A tryptophan sat at one end of this site on the Mesorhizobium metallophosphoesterase, beside a stretch of sheet rich in phenylalanines.

Target: MFFKPPVPATEYDVDTDCYSWDWGGLHLVQTHRFAGDTGHGAVSSLPWLKQDLATYAADGRPVILFQHYGWDTFSVERWDPAKRTYDDDGAGAPHWWSEADRQAMLAALKGYNVIAIFHGHQHEVPLIYKSDGLDLFKPKAAYMGGFALVRVTGDGMDVVLGEAAGDRGGVKFTSAFSKSLSL

Starting 65-residue minibinder: DEFDVDVYRRRDRDGRPYREFIVRVGDDVLTINVPVDADGVQAFPYDTDDPDDHVFVRVSNDDDN

Predicted starting complex, target first:
Amino acid sequence: MFFKPPVPATEYDVDTDCYSWDWGGLHLVQTHRFAGDTGHGAVSSLPWLKQDLATYAADGRPVILFQHYGWDTFSVERWDPAKRTYDDDGAGAPHWWSEADRQAMLAALKGYNVIAIFHGHQHEVPLIYKSDGLDLFKPKAAYMGGFALVRVTGDGMDVVLGEAAGDRGGVKFTSAFSKSLSL
Amino acid sequence: DEFDVDVYRRRDRDGRPYREFIVRVGDDVLTINVPVDADGVQAFPYDTDDPDDHVFVRVSNDDDN
């Protein structure tokens, strides 16, 4: 009961637990923390991601990615306890990704029709933003009642970020985004 | 086109807290239960009668470990 399974995975990588699936002309990919993560002894999924996109998305179909880190300030900066501030290099933090990691992922996505990346990490402040030509969406954390509602048609994509307004059923919508797609 | 979403804080029969997301579209109801301590990113597709219309609800907890 904890999860309703999505559609069956089209591709699953046993070494990284990353997976992807096709859904009516969309290609959707789960990369966990990020593609290429070797933190805590993880096996890099970057070779898998490159092959997956070349196999399933070379025709220009829309791609949606799900991952934990983003390109927002909280994801790209590392806390430095000596300075009591965040650095802009995340290379040493076990739960932040480095500039090299971010550039490697951008290179892997180049040439594919990535229409959205959904991510988490910072729990409290929902964000819709653009970085490096990508549209990025970070809802408030689910344990705080946050969600994204997404609709993709042949014409475009609509995203609404919302969250609980109390514990008894109410919601409020905090951000909205729309764009046209060339499908 | 129009969705009605309600979000509750509930406890299961063992007293464990979870968030309940109830998504209503017309006569259809999708219920998503997310334990407060759940890891990872979750996406829940909603199947419409239009094959060119893809709707989903995405929720995410902290999965830093």

All structures and binding changes here were computed, reflecting a prediction of each variant's interface rather than a measurement.

The first variant combined R19->W and V36->D. Binder R19, on strand 2, had touched target Y143 and G145 and formed a salt bridge with D167, while the binder's loop residue V36 had rested on Y143. Owing to this pair, the predicted complex strengthened, and it became the working design. W19 gave up the salt bridge but added target M144 and A164, and D36 stayed on Y143. The broad indole probably suited that surface, though neither change was tested alone.

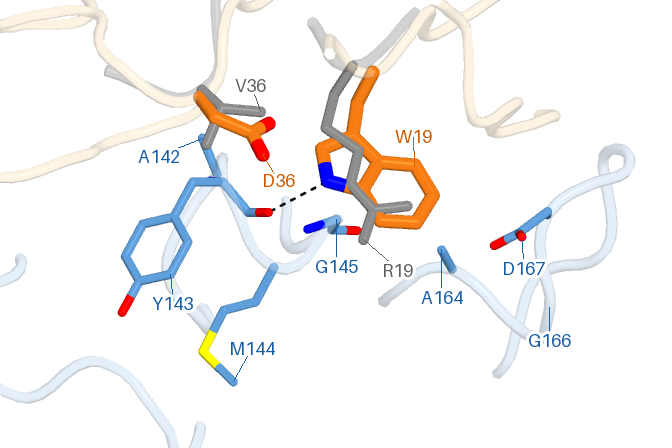
R19->W and V36->D near target Y143, M144 and D167, with old side chains gray, new ones orange and target residues blue. Dashes in these pictures mark polar contacts in a single prediction; a bond that most other predictions lack is treated as absent in the text.

Next came D6->S, F21->Y and F56->H. D6 had touched target G169, F21 had covered G145 through F147, and F56, on strand 5, had nestled among target W23, I64, F66, F118 and V150. It seemed that the trio left predicted affinity lower. H56 lost I64, F66 and F118, while Y21 gained a hydrogen bond to the target backbone. A smaller, polar ring in a greasy pocket was my main suspect, although the changes were not separated.

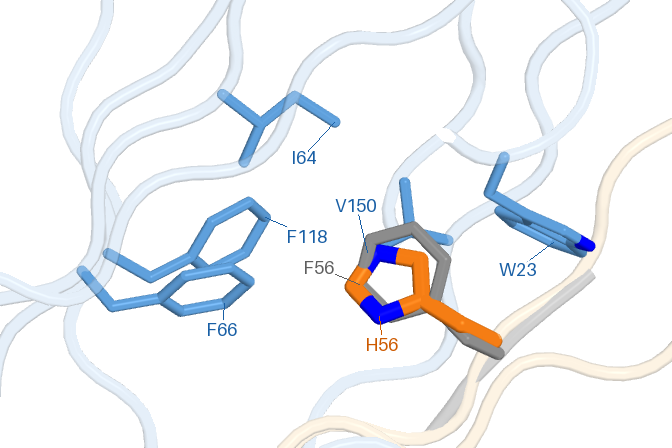
F56->H among target W23, I64, F66, F118 and V150.

R58->F replaced a strand 5 arginine that had leaned on target F66 and F118. Here, modelled binding improved greatly, and the change was kept. F58 retained those neighbours and the backbone hydrogen bond to target A148, and also fitted against H119, P139 and A148. A phenyl ring likely filled this hydrophobic hollow without the cost of burying a charge.

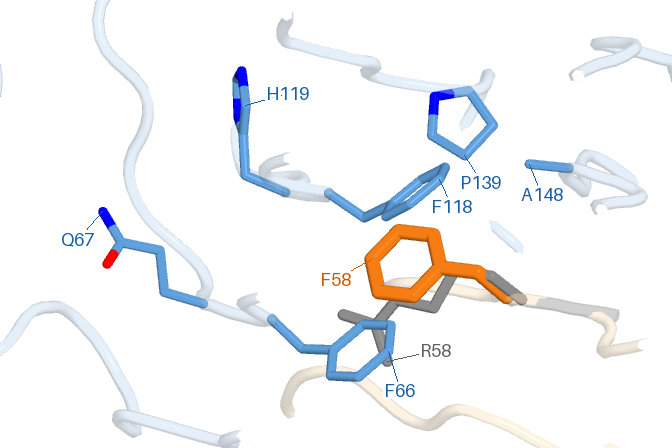
R58->F among target F66, F118, H119 and P139.

V7->H altered a strand 1 valine seated against target F147, A164 and V171. With this change, the computed complex weakened. H7 kept those contacts, reached G145 and hydrogen-bonded to the A164 backbone, but binder F21 lost G145. The ring may have crowded a spot better suited to something compact.

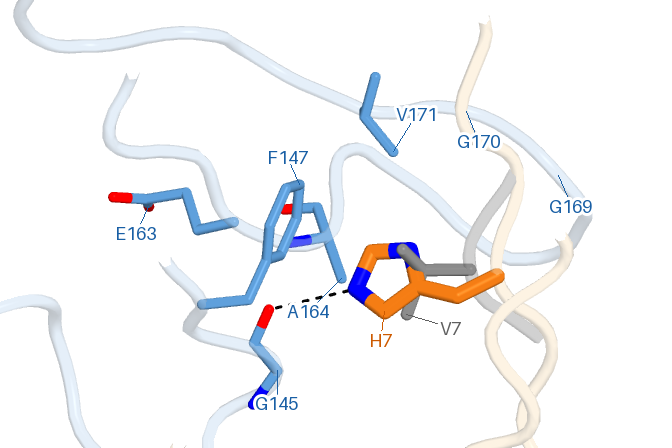
V7->H beside target G145, F147, A164 and V171.

D1->F and N65->D changed the binder's ends, where D1 had grazed target R151 and N65 had brushed R33 and H40. Expected affinity appeared to stay about where it was, so neither was kept. F1 spread over target L149, R151, D158 and V160, but contacts from a potentially mobile terminus may have been worth little.

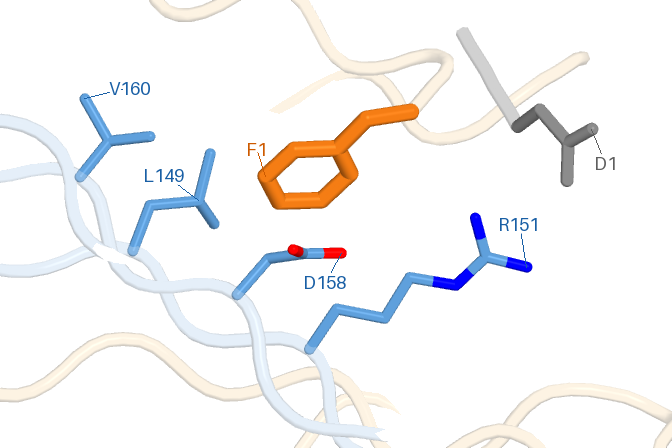
D1->F near target L149, R151, D158 and V160.

H54->M replaced a strand 5 histidine that had lain against target W23, L26 and V152, hydrogen-bonding to the backbones of W23 and V152. As for predicted binding, it was essentially unaffected. M54 kept the packing and the main-chain pairing with V152 and added G24, suggesting that the side-chain hydrogen bonds were dispensable.

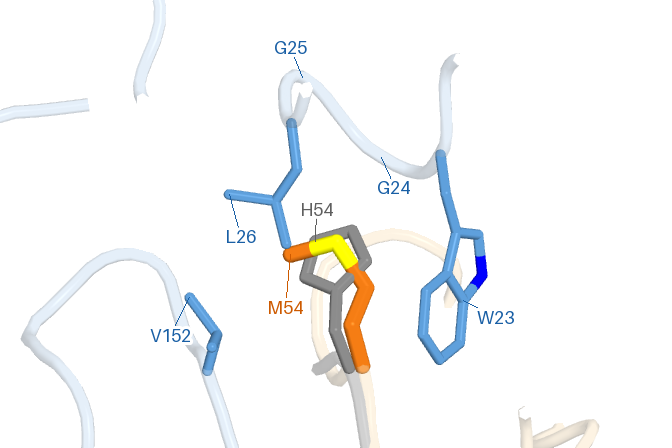
H54->M beside target W23, G24, L26 and V152.

H54->R put arginine in place of that same histidine by target W23, L26 and V152. The modelled complex held about as before, and histidine stayed. R54 hydrogen-bonded to the target backbone at G24, V152 and T153, perhaps only replacing bonds that water would otherwise supply.

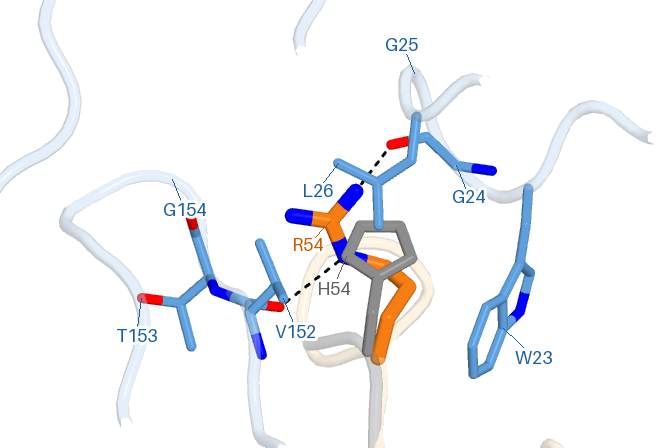
H54->R beside target W23, G24, V152 and T153.

Another variant paired D6->R, next to target G169, with P45->F, where the strand 4 proline had met target P6 and W23. The pair seemed to leave computed affinity roughly level and was set aside. R6 still touched G169, and F45 additionally reached target F3, P5, W21 and L28. Other binder contacts with target F2 and K4 disappeared, possibly cancelling any gain.

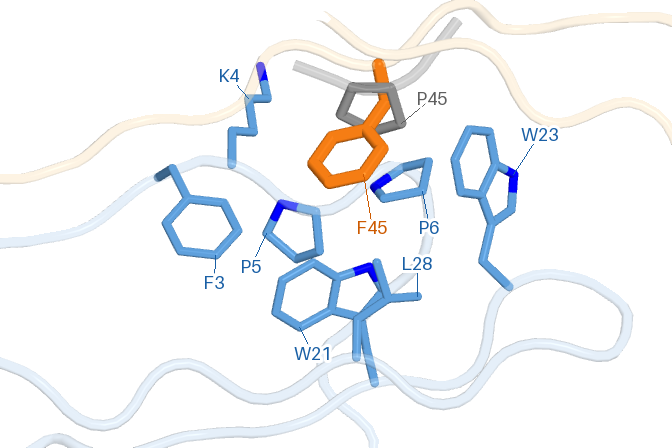
P45->F among target P6, W21, W23 and L28.

F58->N and S60->Y both fell on strand 5. F58 had filled the hollow by target F66 and F118, and S60 had paired with the A142 backbone. With these two, predicted binding suffered. N58 no longer packed against target H119, P139 or A148, although Y60 found G120 and H121. Emptying the hollow was the likelier cause, given the earlier result at 58, but the tyrosine could have contributed.

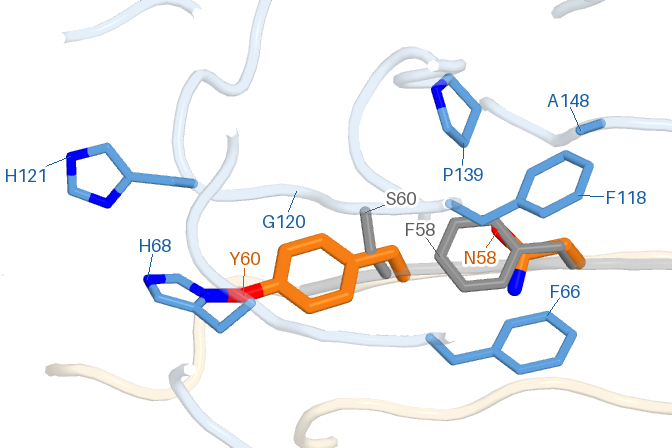
F58->N and S60->Y near target F66, F118, G120 and H121.

V7->Y came with A38->M and N65->Q. V7 had sat on target F147, A164 and V171, loop residue A38 on target F2, and N65 had made only glancing contact. Owing to these changes, the modelled complex weakened sharply. Y7 traded V171 for G145, M38 left F2, and binder V5, D6 and F21 each lost a contact. As with histidine, a ring at 7 plausibly disturbed its neighbours, though it could not take sole blame.

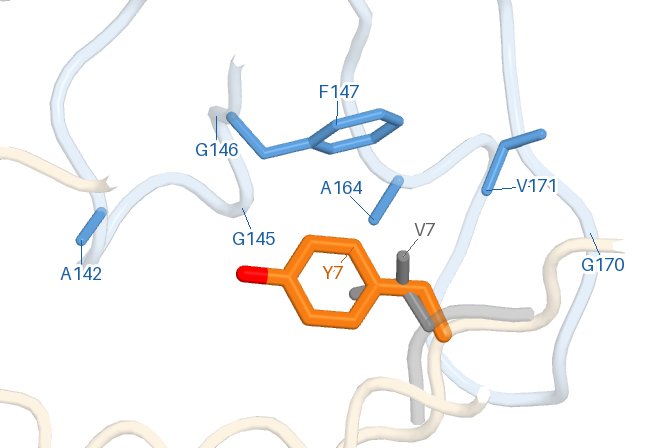
V7->Y near target G145, F147, A164 and V171.

D1->F and D6->R were then combined with Y46->I. D1 had skimmed target R151, D6 had touched G169, and loop residue Y46 had hardly reached W23. The combination appeared to leave predicted affinity higher, and all three entered the working design. F1 lay on target L149 and R151, and binder F3 shifted from R151 to V160 and F173, while R6 and I46 touched what their predecessors had. Better hydrophobic coverage may have helped, but D1->F and D6->R had each appeared in a neutral variant, so no single change earned the credit.

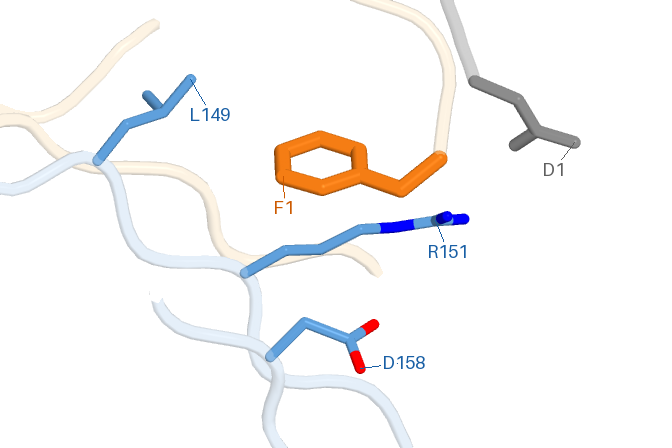
D1->F near target L149, R151 and D158, with the old binder laid onto the new pose.

D53->E and H54->R changed a loop aspartate salt-bridged to target R151 and the histidine beside target W23. On this pair, computed binding scarcely moved, and neither was adopted. E53 kept the salt bridge and R54 the backbone pairing with V152, which probably preserved what mattered.

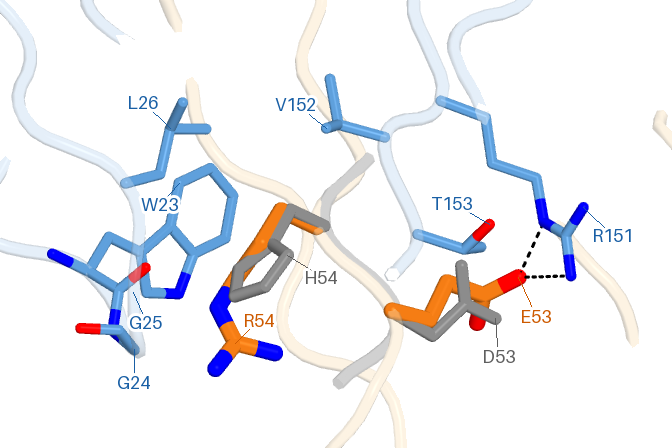
D53->E and H54->R near target W23, L26, R151 and V152.

S60->Q lengthened the serine that had paired with the target's A142 backbone. The predicted complex remained about as stable as before, so serine stayed. Q60 touched target G120, P139 and A141 and hydrogen-bonded to the backbones of Q122 and P139, while binder D62 lost its bond to H123. The contacts did not clearly explain the lack of gain.

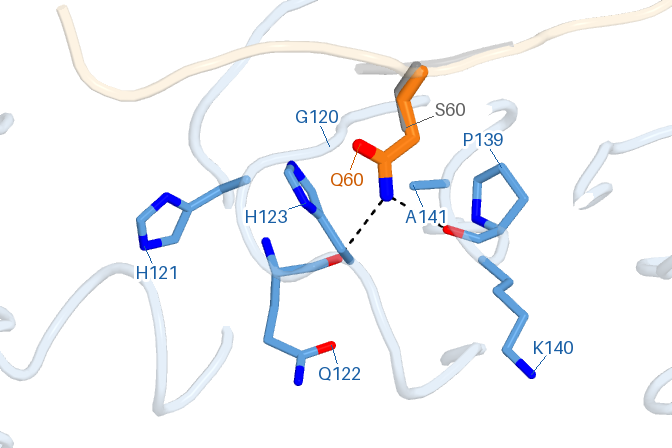
S60->Q near target G120, Q122, P139 and A141.

I46->L and H54->M involved two residues near target W23, the former only just in reach and the latter lying against it. They seemed to leave expected affinity much where it was and were not retained. L46 remained peripheral and M54 repeated its earlier contacts, consistent with two tolerant positions.

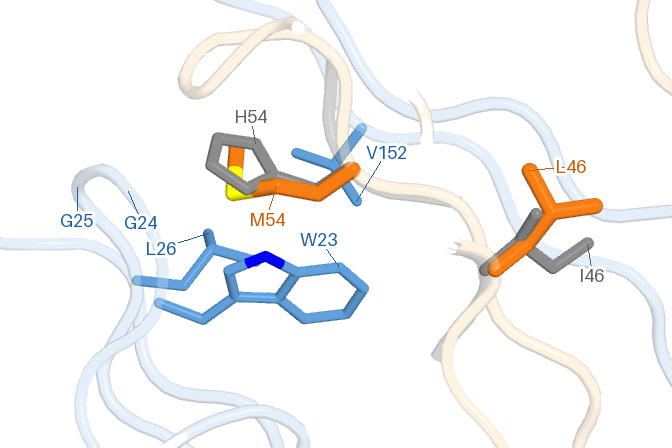
I46->L and H54->M near target W23, L26 and V152.

Q42->E, on strand 4, removed a glutamine hydrogen-bonded to target Y19, and came with H54->R beside target W23. As to modelled binding, there was little difference, and the working design stood. E42 lost that bond and touched target F2, while R54 again bonded to nearby target backbone. The Y19 bond was apparently either minor or compensated.

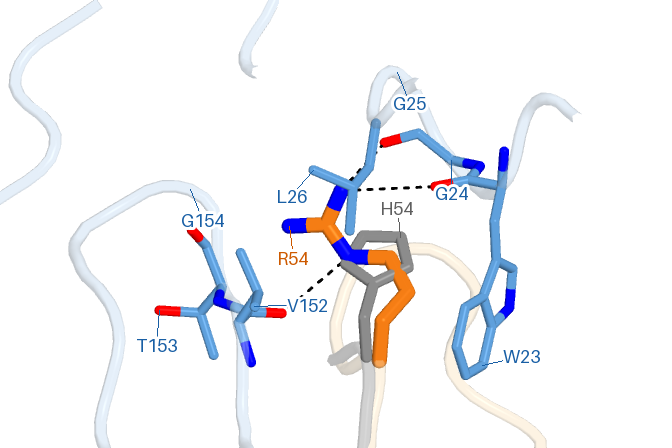
H54->R near target W23, G24, V152 and T153.

F3->V, F21->Q and D36->I were tried together. Binder F3 had covered target L149, V160 and F173, F21 had lain on G145 and F147, and D36 on Y143. Owing to this set, the computed complex weakened. V3 held only L149 and Q21 only F147, I36 stayed on Y143, and binder F1 lost L149. Removing two aromatic rings probably thinned the hydrophobic seal, though their separate shares were unknown.

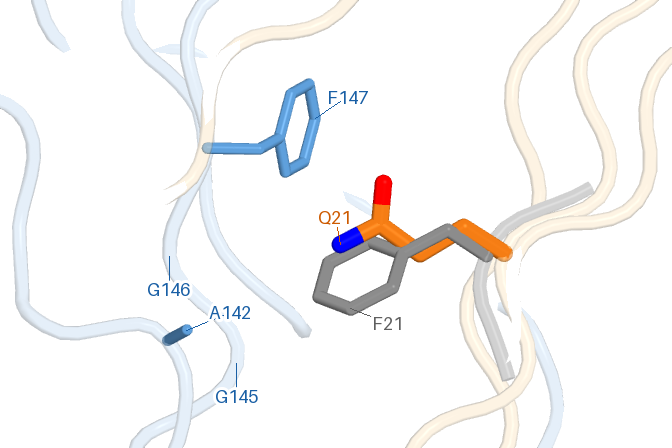
F21->Q near target G145, G146 and F147.

The best design overall, predicted to bind far better than the start, carried D1->F, D6->R, R19->W, V36->D, Y46->I and R58->F.

Its sequence: FEFDVRVYRRRDRDGRPYWEFIVRVGDDVLTINVPDDADGVQAFPIDTDDPDDHVFVFVSNDDDN

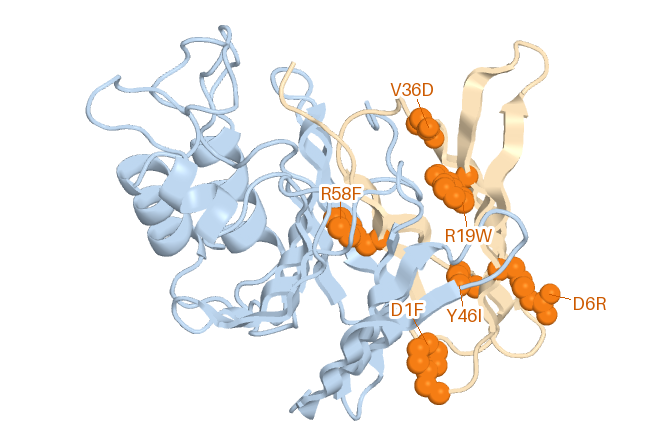
The whole final complex, with the target pale blue, the binder pale orange and side chains differing from the start as orange spheres.

The predictions favored a binder that paired its strand backbones with the target, at A142, A148, V150 and V152 on one side and D167 and G169 on the other, and filled the adjoining surfaces with nonpolar side chains. Phenylalanine at binder position 58 had the clearest support. Grouped changes also pointed to F56 near target F66 and F118, W19 over Y143 through G145, and phenylalanines at binder 3 and 21. Position 7 fared best as a compact valine, whereas 54 accepted histidine, methionine or arginine. The things to avoid were rings at 7 and polar replacements at 21, 56 or 58, and extra contacts around the rim often brought no predicted benefit.